The binder covers a largely hydrophobic helical surface, edged by arginines, on a putative bacterial tRNA (cytidine(34)-2'-O)-methyltransferase. Every structure and binding outcome here is computed, not measured.

Target sequence: MFNIVLINPQIPPNTGTIGRLCVNLGATLHLVKPLGFSIDDKEVKRAGLDYWEKLDLKVWENIDDFLANNPIDDRFHFATTKTKNLYFQSNYKSGDYLVFGSETKGIPSEILEANPQKCITIPMSSENGRSLNLALSVGIVTYEAVRQNFETIKDYL

Starting binder: QIDLSQYTPEEQEVILQYLNRERLVRIFARTRKGPGGEEVAAMFKEFVREDWLEPHAAELARLRAQR

Modelled complex:
């Protein structure tokens, strides 16, 4: 299944909702510190409800720690507003890493600049410069990845 | 326009604050085709309704109470 990566997430309800999504899909959730909240925060657990205990969760001390154990390769997709590559035109495979940035800072620019061909974006309909909610962005990209792989994945859903 | 009749008035207020962000979600759910497209669209709509909307409604209620 997919790997969902949140770099420096700041808002507990977003992470809780994404955690529930990961449980429902059998995806692995990666959290890269620093976080804007404690993992034991009641707001994170409340947003995930009773699914949080079933979560395949990996927590990394920083982005260097994450990348040392999960080297960037062709499995990686970086969600950003700083590209013209549309998320639905990219090819996703089971085991791929769908990487999302902080609600406030996004993905570090040095990562995006080193990997422009791996960046993807969700087209915006009307709002100038406004970003989508993190949990919605994760849902949109992840369900496109599931759609492309539905015949492979459906037996595990 | 999204049909809001299945939601309480309080839920409708929260949904309206996020409606523009949901436009892309609705377009995705309605226009995706191919093997599994309708099934995946249904899963995503359920995610928005059950998993995303409720936590954000609670957050908005807290912020409004602080006014």
């Amino acid at each position: 299944m997919f790997n969902i990566v949140l770099i420096n997430p700041q808002i507990p309800p977003n992470t809780g909702t994404i955690g529930r999504l990961c449980v429902n899909l059998g995806a692995t959730l990666h959290l890269v510190k620093p976080l804007g909240f404690s993992i034991d925060d009641k707001e994170v657990k409340r947003a995930g409800l009773d699914y949080w205990e079933k979560l395949d969760l990996k927590v990394w001390e920083n982005i260097d720690d994450f990348l040392a154990n999960n080297p960037i390769d062709d499995r990686f997709h970086f969600a950003t507003t700083k590209t013209k590559n549309l998320y639905f035109q990219s090819n996703y495979k089971s085991g791929d890493y769908l990487v999302f940035g902080s609600e406030t800072k996004g993905i570090p620019s040095e990562i995006l600049e080193a990997n422009p061909q791996k960046c993807i974006t969700i087209p915006m309909s009307s709002e100038n410069g406004r970003s989508l909610n993190l949990a919605l962005s994760v849902g949109i990209v992840t369900y496109e990845a599931v759609r492309q792989n539905f015949e492979t994945i459906k037996d595990y859903l | 326009q999204i049909d809001l009749s299945q939601y309480t008035p309080e839920e409708q207020e929260v949904i309206l604050q996020y409606l523009n962000r949901e436009r892309l979600v609705r377009i995705f759910a309605r226009t995706r085709k191919g093997p599994g497209g309708e099934e995946v669209a249904a899963m995503f709509k359920e995610f928005v309704r059950e998993d995303w909307l409720e936590p954000h409604a609670a957050e908005l209620a807290r912020l409004r109470a602080q006014r």

The binder has 67 residues, so higher numbers always belong to the target, and lower ones to the binder unless stated. Initially its second helix lays V40, M43, F44 and F47 around target Y143. Each mutant is compared with the parent, the best design so far, and swaps carry forward only where noted.

Following R21E and D51N, the complex shows essentially unchanged predicted binding. Position 21, in the first helix, has no steady contact either way. In the second helix, N51 rests against target T17 but gives up a backbone hydrogen bond to it and a salt bridge with target R20, suggesting that these are dispensable.

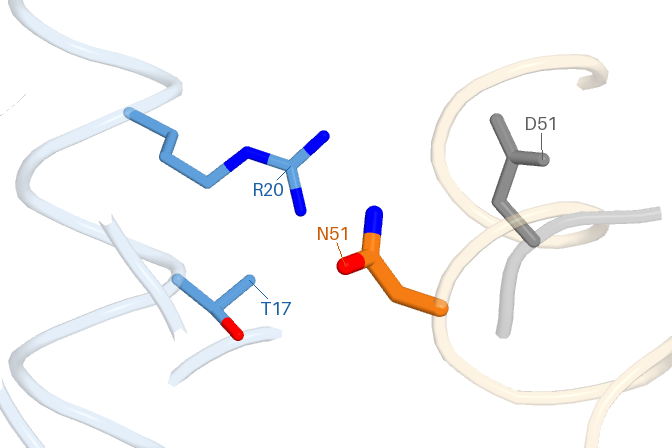
D51N near target T17 and R20, with the parent overlaid on the new pose, the old side chain gray, the new orange and target residues blue. Only one of the repeated predictions is pictured each time, with dashes for its possible hydrogen bonds; the description keeps to bonds found in a majority of the models.

Here's what R32A with D51A does: it raises predicted affinity. A51 loses the salt bridge to target R20, and A32, in the loop between the helices, only grazes R147. The binder shifts, bringing F28 onto target I140 and T31 onto F88. That engagement of the first helix may explain the gain, though neither swap is isolated. Both carry forward.

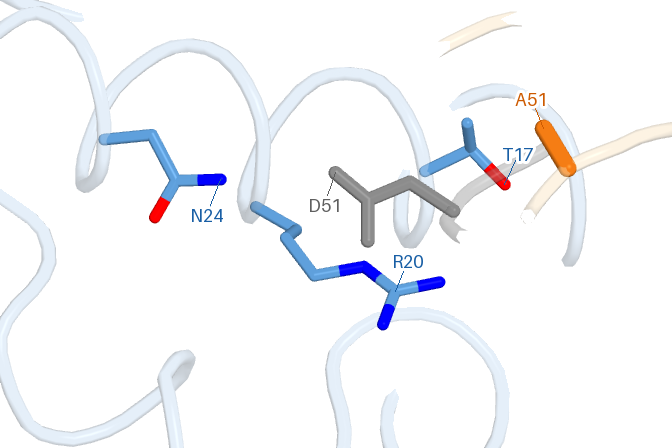
D51A beside target T17, R20 and N24.

The L24A mutant is predicted to bind more strongly than the parent. Leucine on the first helix touches target L132, L136 and I140, while alanine keeps only L136. The smaller side chain probably lets the helix settle, since binder N20 gains hydrogen bonds to the backbone of S131 and N133. This becomes the parent.

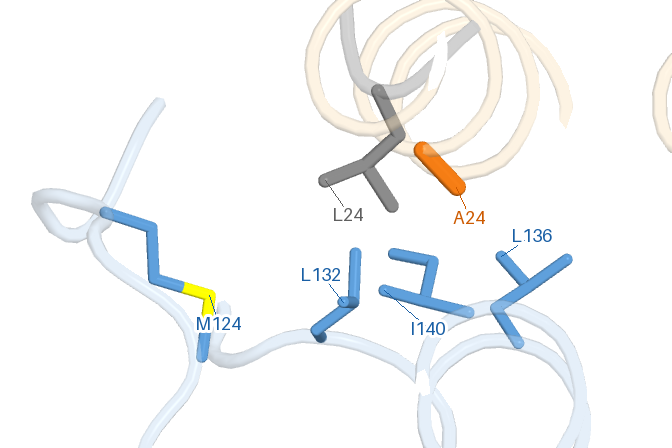
L24A among target M124, L132, L136 and I140.

K33M with F44Y on the target: a large predicted impairment. The binder's loop loses its backbone hydrogen bond from position 33 to R147. F44 lies against G139, I140 and Y143, whereas tyrosine retains only I140. Its hydroxyl may suit this nonpolar patch poorly, but either swap could be responsible.

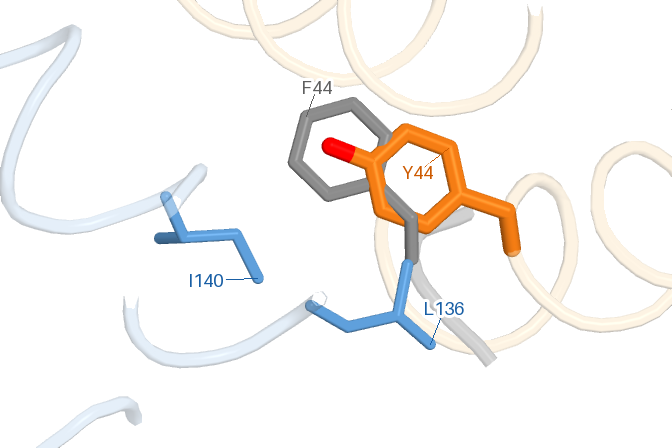
F44Y near target L136 and I140, with the parent overlaid on the new pose.

Carrying V40L and F47L, the binder is predicted to fall far short of the parent. V40 nestles against target Y143, R147 and F150, and F47 against target T17, R20 and L21. Leucine may crowd the first site or underfill the second, but the mutant cannot be placed reliably enough to tell.

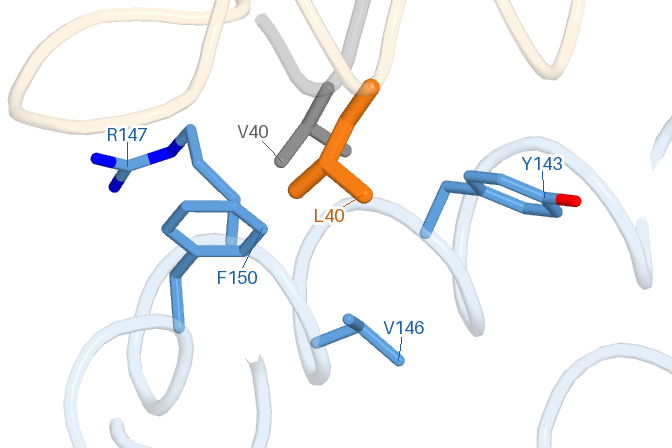
V40L with target Y143, V146, R147 and F150.

Relative to the parent, E13D with R26L seems to leave modelled complex formation unaffected. The first helix loses two salt bridges, E13 to target R130 and R26 to E127. Such pairs may add little when water competes for them, or new contacts, including W52 against L136, may compensate.

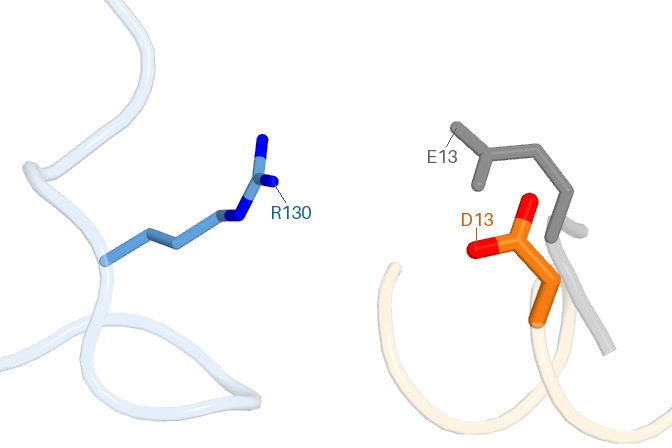
E13D beside target R130.

Following A32K and G34S, the complex shows greatly impaired predicted binding. S34 gains a hydrogen bond to target R147, but K33 loses its own, and K32 finds no steady partner. The loop may need glycine's flexibility, or extra positive charge may be unwelcome near R147.

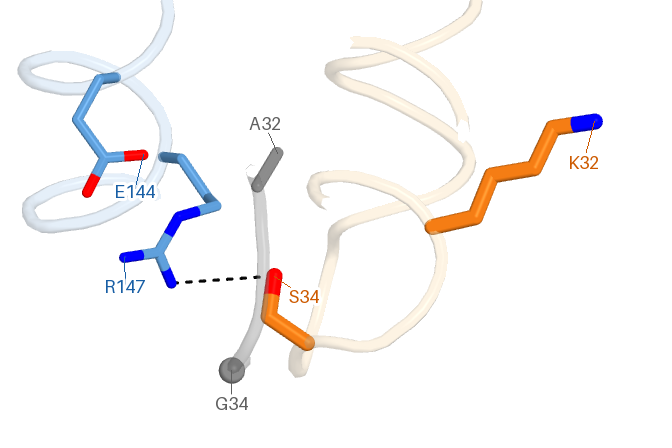
G34S and A32K near target E144 and R147.

Here's what R21K with F28I does: it lowers predicted affinity. Lysine keeps arginine's contact with target L136. The F28 ring lies across I140, Y143 and E144, whereas isoleucine only brushes this area. Lost aromatic packing is the likelier cause, though the swaps are not separated.

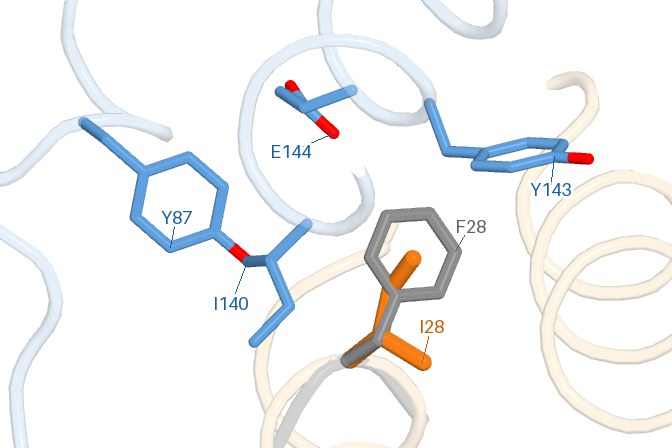
F28I with target Y87, I140, Y143 and E144.

The mutant with A24W and A32K is expected to bind far less strongly than the parent. It has no dependable placement on the target. Tryptophan probably cannot fit where alanine meets L136, although the lysine, replacing an alanine near E144 and R147, may contribute.

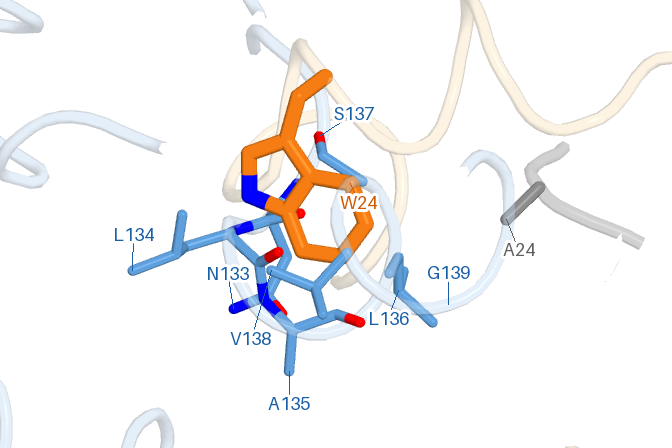
A24W overlaid on the parent's pose, beside target N133 through G139.

R21P on the target: probable impairment, by prediction. Proline still touches target L136, but binder N20 loses its hydrogen bonds to the backbone of S131 and N133. Proline lacks the amide hydrogen a helix uses and may distort the turn that positions N20.

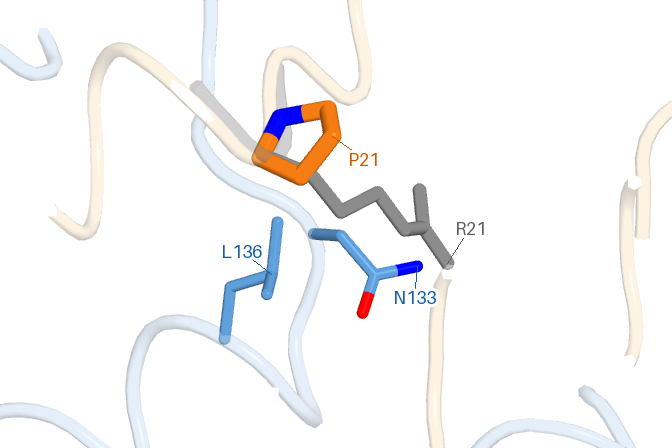
R21P near target N133 and L136.

Carrying R21G and R23H, the binder far outperforms the parent in predicted binding. R23 bonds to the backbone of target S125 and R130 and pairs with E127. H23 instead lies along S125, S126 and E127, hydrogen bonding to E127 and the M124 backbone. G21 only skims L136, while binder A24 reaches I140 and I27 reaches L132. A compact ring and less bulk plausibly allow a closer fit, but the credit cannot be divided. Both swaps enter the parent.

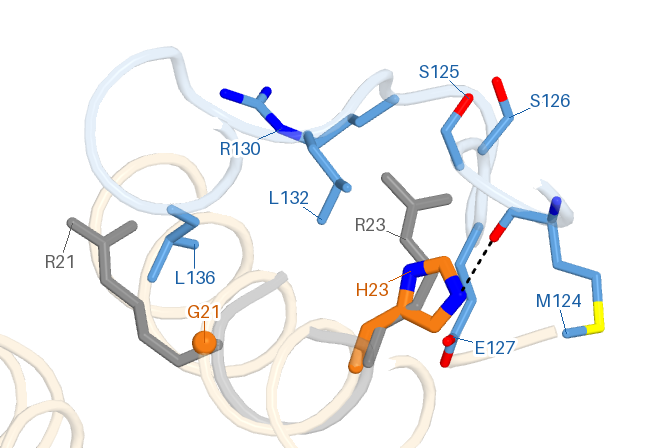
R23H and R21G with target M124 through E127, R130, L132 and L136.

Relative to this parent, F28Y with P35E seems to leave modelled complex formation about the same. Tyrosine preserves the ring contacts and adds hydrogen bonds to target E144 and the Y143 backbone. E35 keeps the loop's backbone bond to R147 but brings negative charge near E151. These effects may cancel, or each may be small.

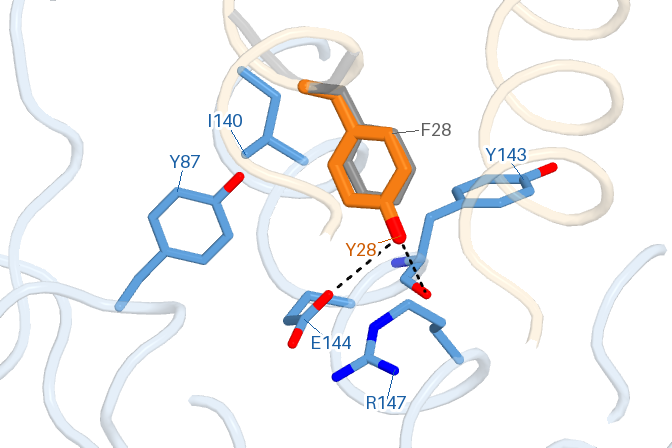
F28Y among target Y87, I140, Y143, E144 and R147.

Following A24M and T31L, the complex shows severely impaired predicted binding. The binder shifts, and M24 loses alanine's contacts with target L136 and I140. T31 sits against Y87 and F88, hydrogen bonding to Y87; leucine has no hydroxyl to offer and meets Y143 and R147 instead. Either larger side chain could displace the helix.

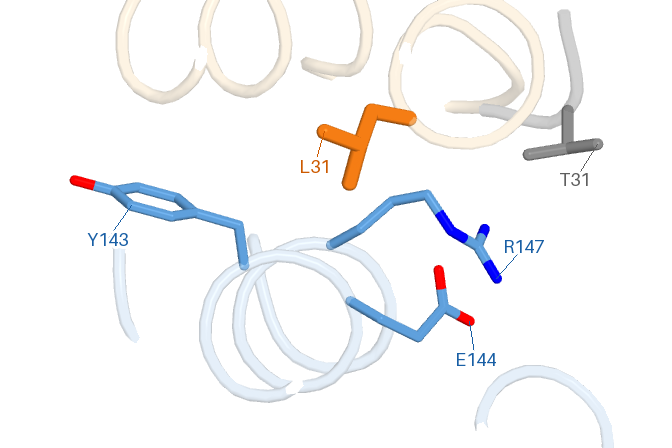
T31L near target Y143, E144 and R147, with the parent overlaid on the new pose.

Here's what Q1A with Q17M does: it sharply lowers predicted affinity. No trustworthy bound arrangement emerges. In the parent, Q1 at the chain's tip only grazes target N128, and Q17 in the first helix grazes R130 and N133. Such light contacts do not explain the loss.

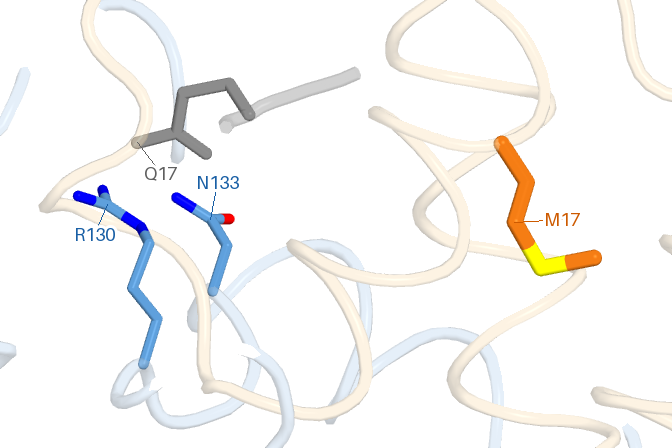
Q17M overlaid on the parent's pose, near target R130 and N133.

The mutant with E13Q and V40D is predicted to bind far more weakly than the parent. Its position on the target is uncertain. Glutamine cannot form E13's salt bridge with R130, but the E13D mutant tolerates that loss. Suspicion therefore falls on D40, which puts a charge where valine meets Y143 and F150.

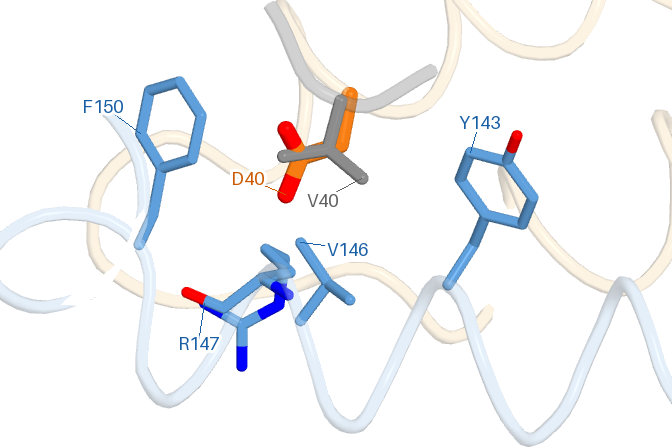
V40D overlaid on the parent's pose, with target Y143, V146, R147 and F150.

L16Y on the target: probably a wash, by prediction. Tyrosine keeps leucine's contact with target R130 and adds N128. This part of the first helix appears to have room for a ring without profiting from it.

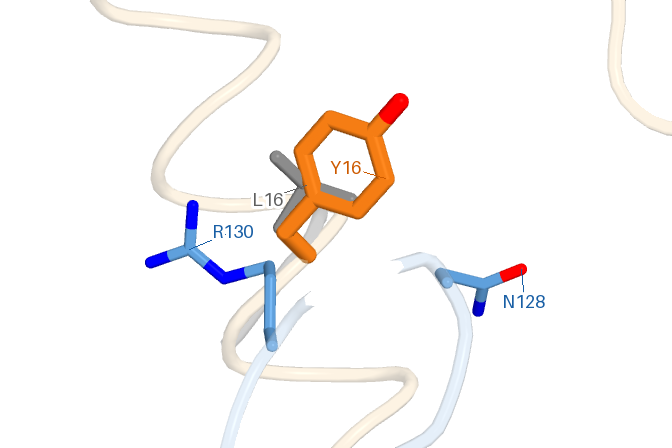
L16Y beside target N128 and R130.

Carrying A24I, the binder underperforms the parent in predicted binding. Isoleucine keeps target I140 and trades L136 for L132, while binder N20 loses its bonds to the S131 and N133 backbone. As with leucine here, bulk seems to keep N20 from the target loop.

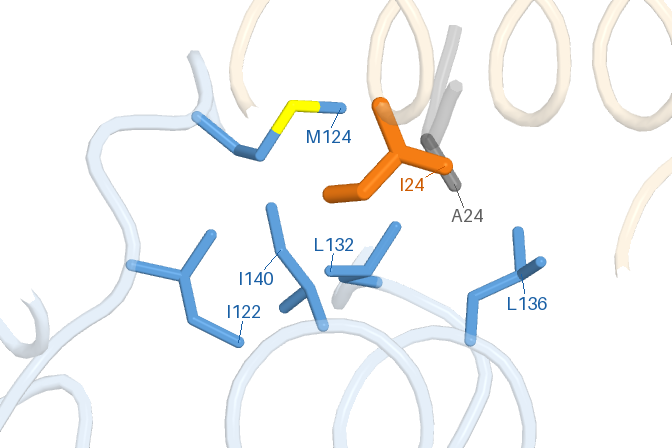
A24I among target I122, M124, L132, L136 and I140.

Relative to the parent, F28D seems to strongly disfavor modelled complex formation. Aspartate abandons target I140, Y143 and E144 and scarcely reaches Y87. Binder H23 and P35 also lose their hydrogen bonds to M124 and R147, respectively. Removing the ring and placing an acid near E144 probably both hurt.

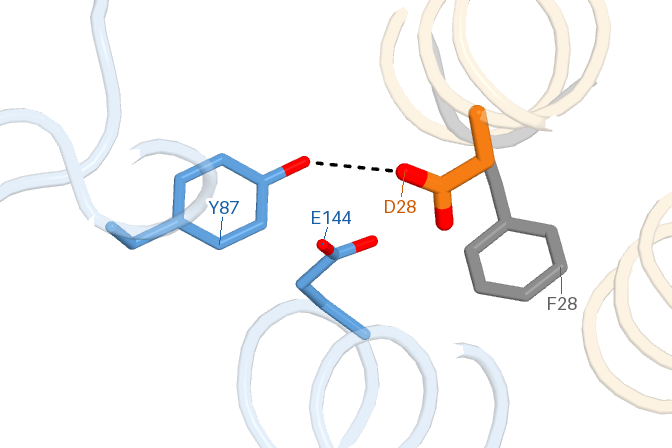
F28D near target Y87 and E144, with the parent overlaid on the new pose.

The best design carries R21G, R23H, L24A, R32A and D51A. It ranks far above the start in predicted binding, and its interface is modelled with confidence.

Final binder: QIDLSQYTPEEQEVILQYLNGEHAVRIFARTAKGPGGEEVAAMFKEFVREAWLEPHAAELARLRAQR

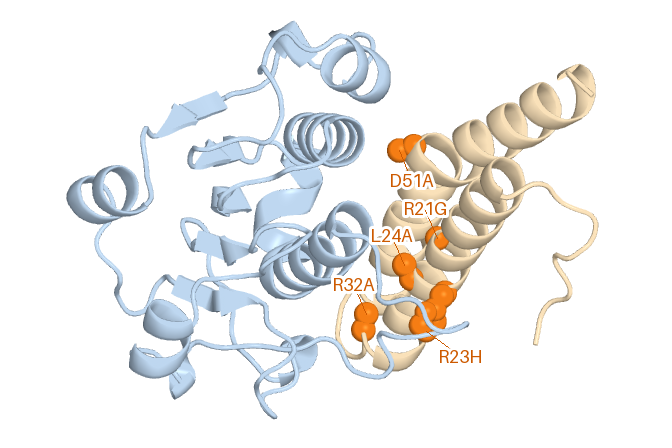
The final complex, with the target pale blue, the binder pale orange and side chains that differ from the start as orange spheres.

The predictions favor a first helix that fits closely against target L136, I140 and the loop from M124 to N133. That means alanine at binder position 24, with N20 and H23 bonding to the target's backbone, although H23 is tested only alongside G21. Position 28 does best with an aromatic ring over I140, Y143 and E144, and T31 offers a small polar partner to Y87. The binder's loop holds R147 through its backbone, while hydrophobic V40, M43, F44 and F47 surround Y143; support for these comes from contacts and paired swaps. Salt bridges from positions 13, 26 and 51 appear optional, and position 16 accepts leucine or tyrosine.

The clearest predicted liabilities are bulk at 24, proline at 21 and aspartate at 28. Paired swaps also counsel against charge at 40, lysine at 32, and replacing T31, K33, G34 or the phenylalanines at 44 and 47.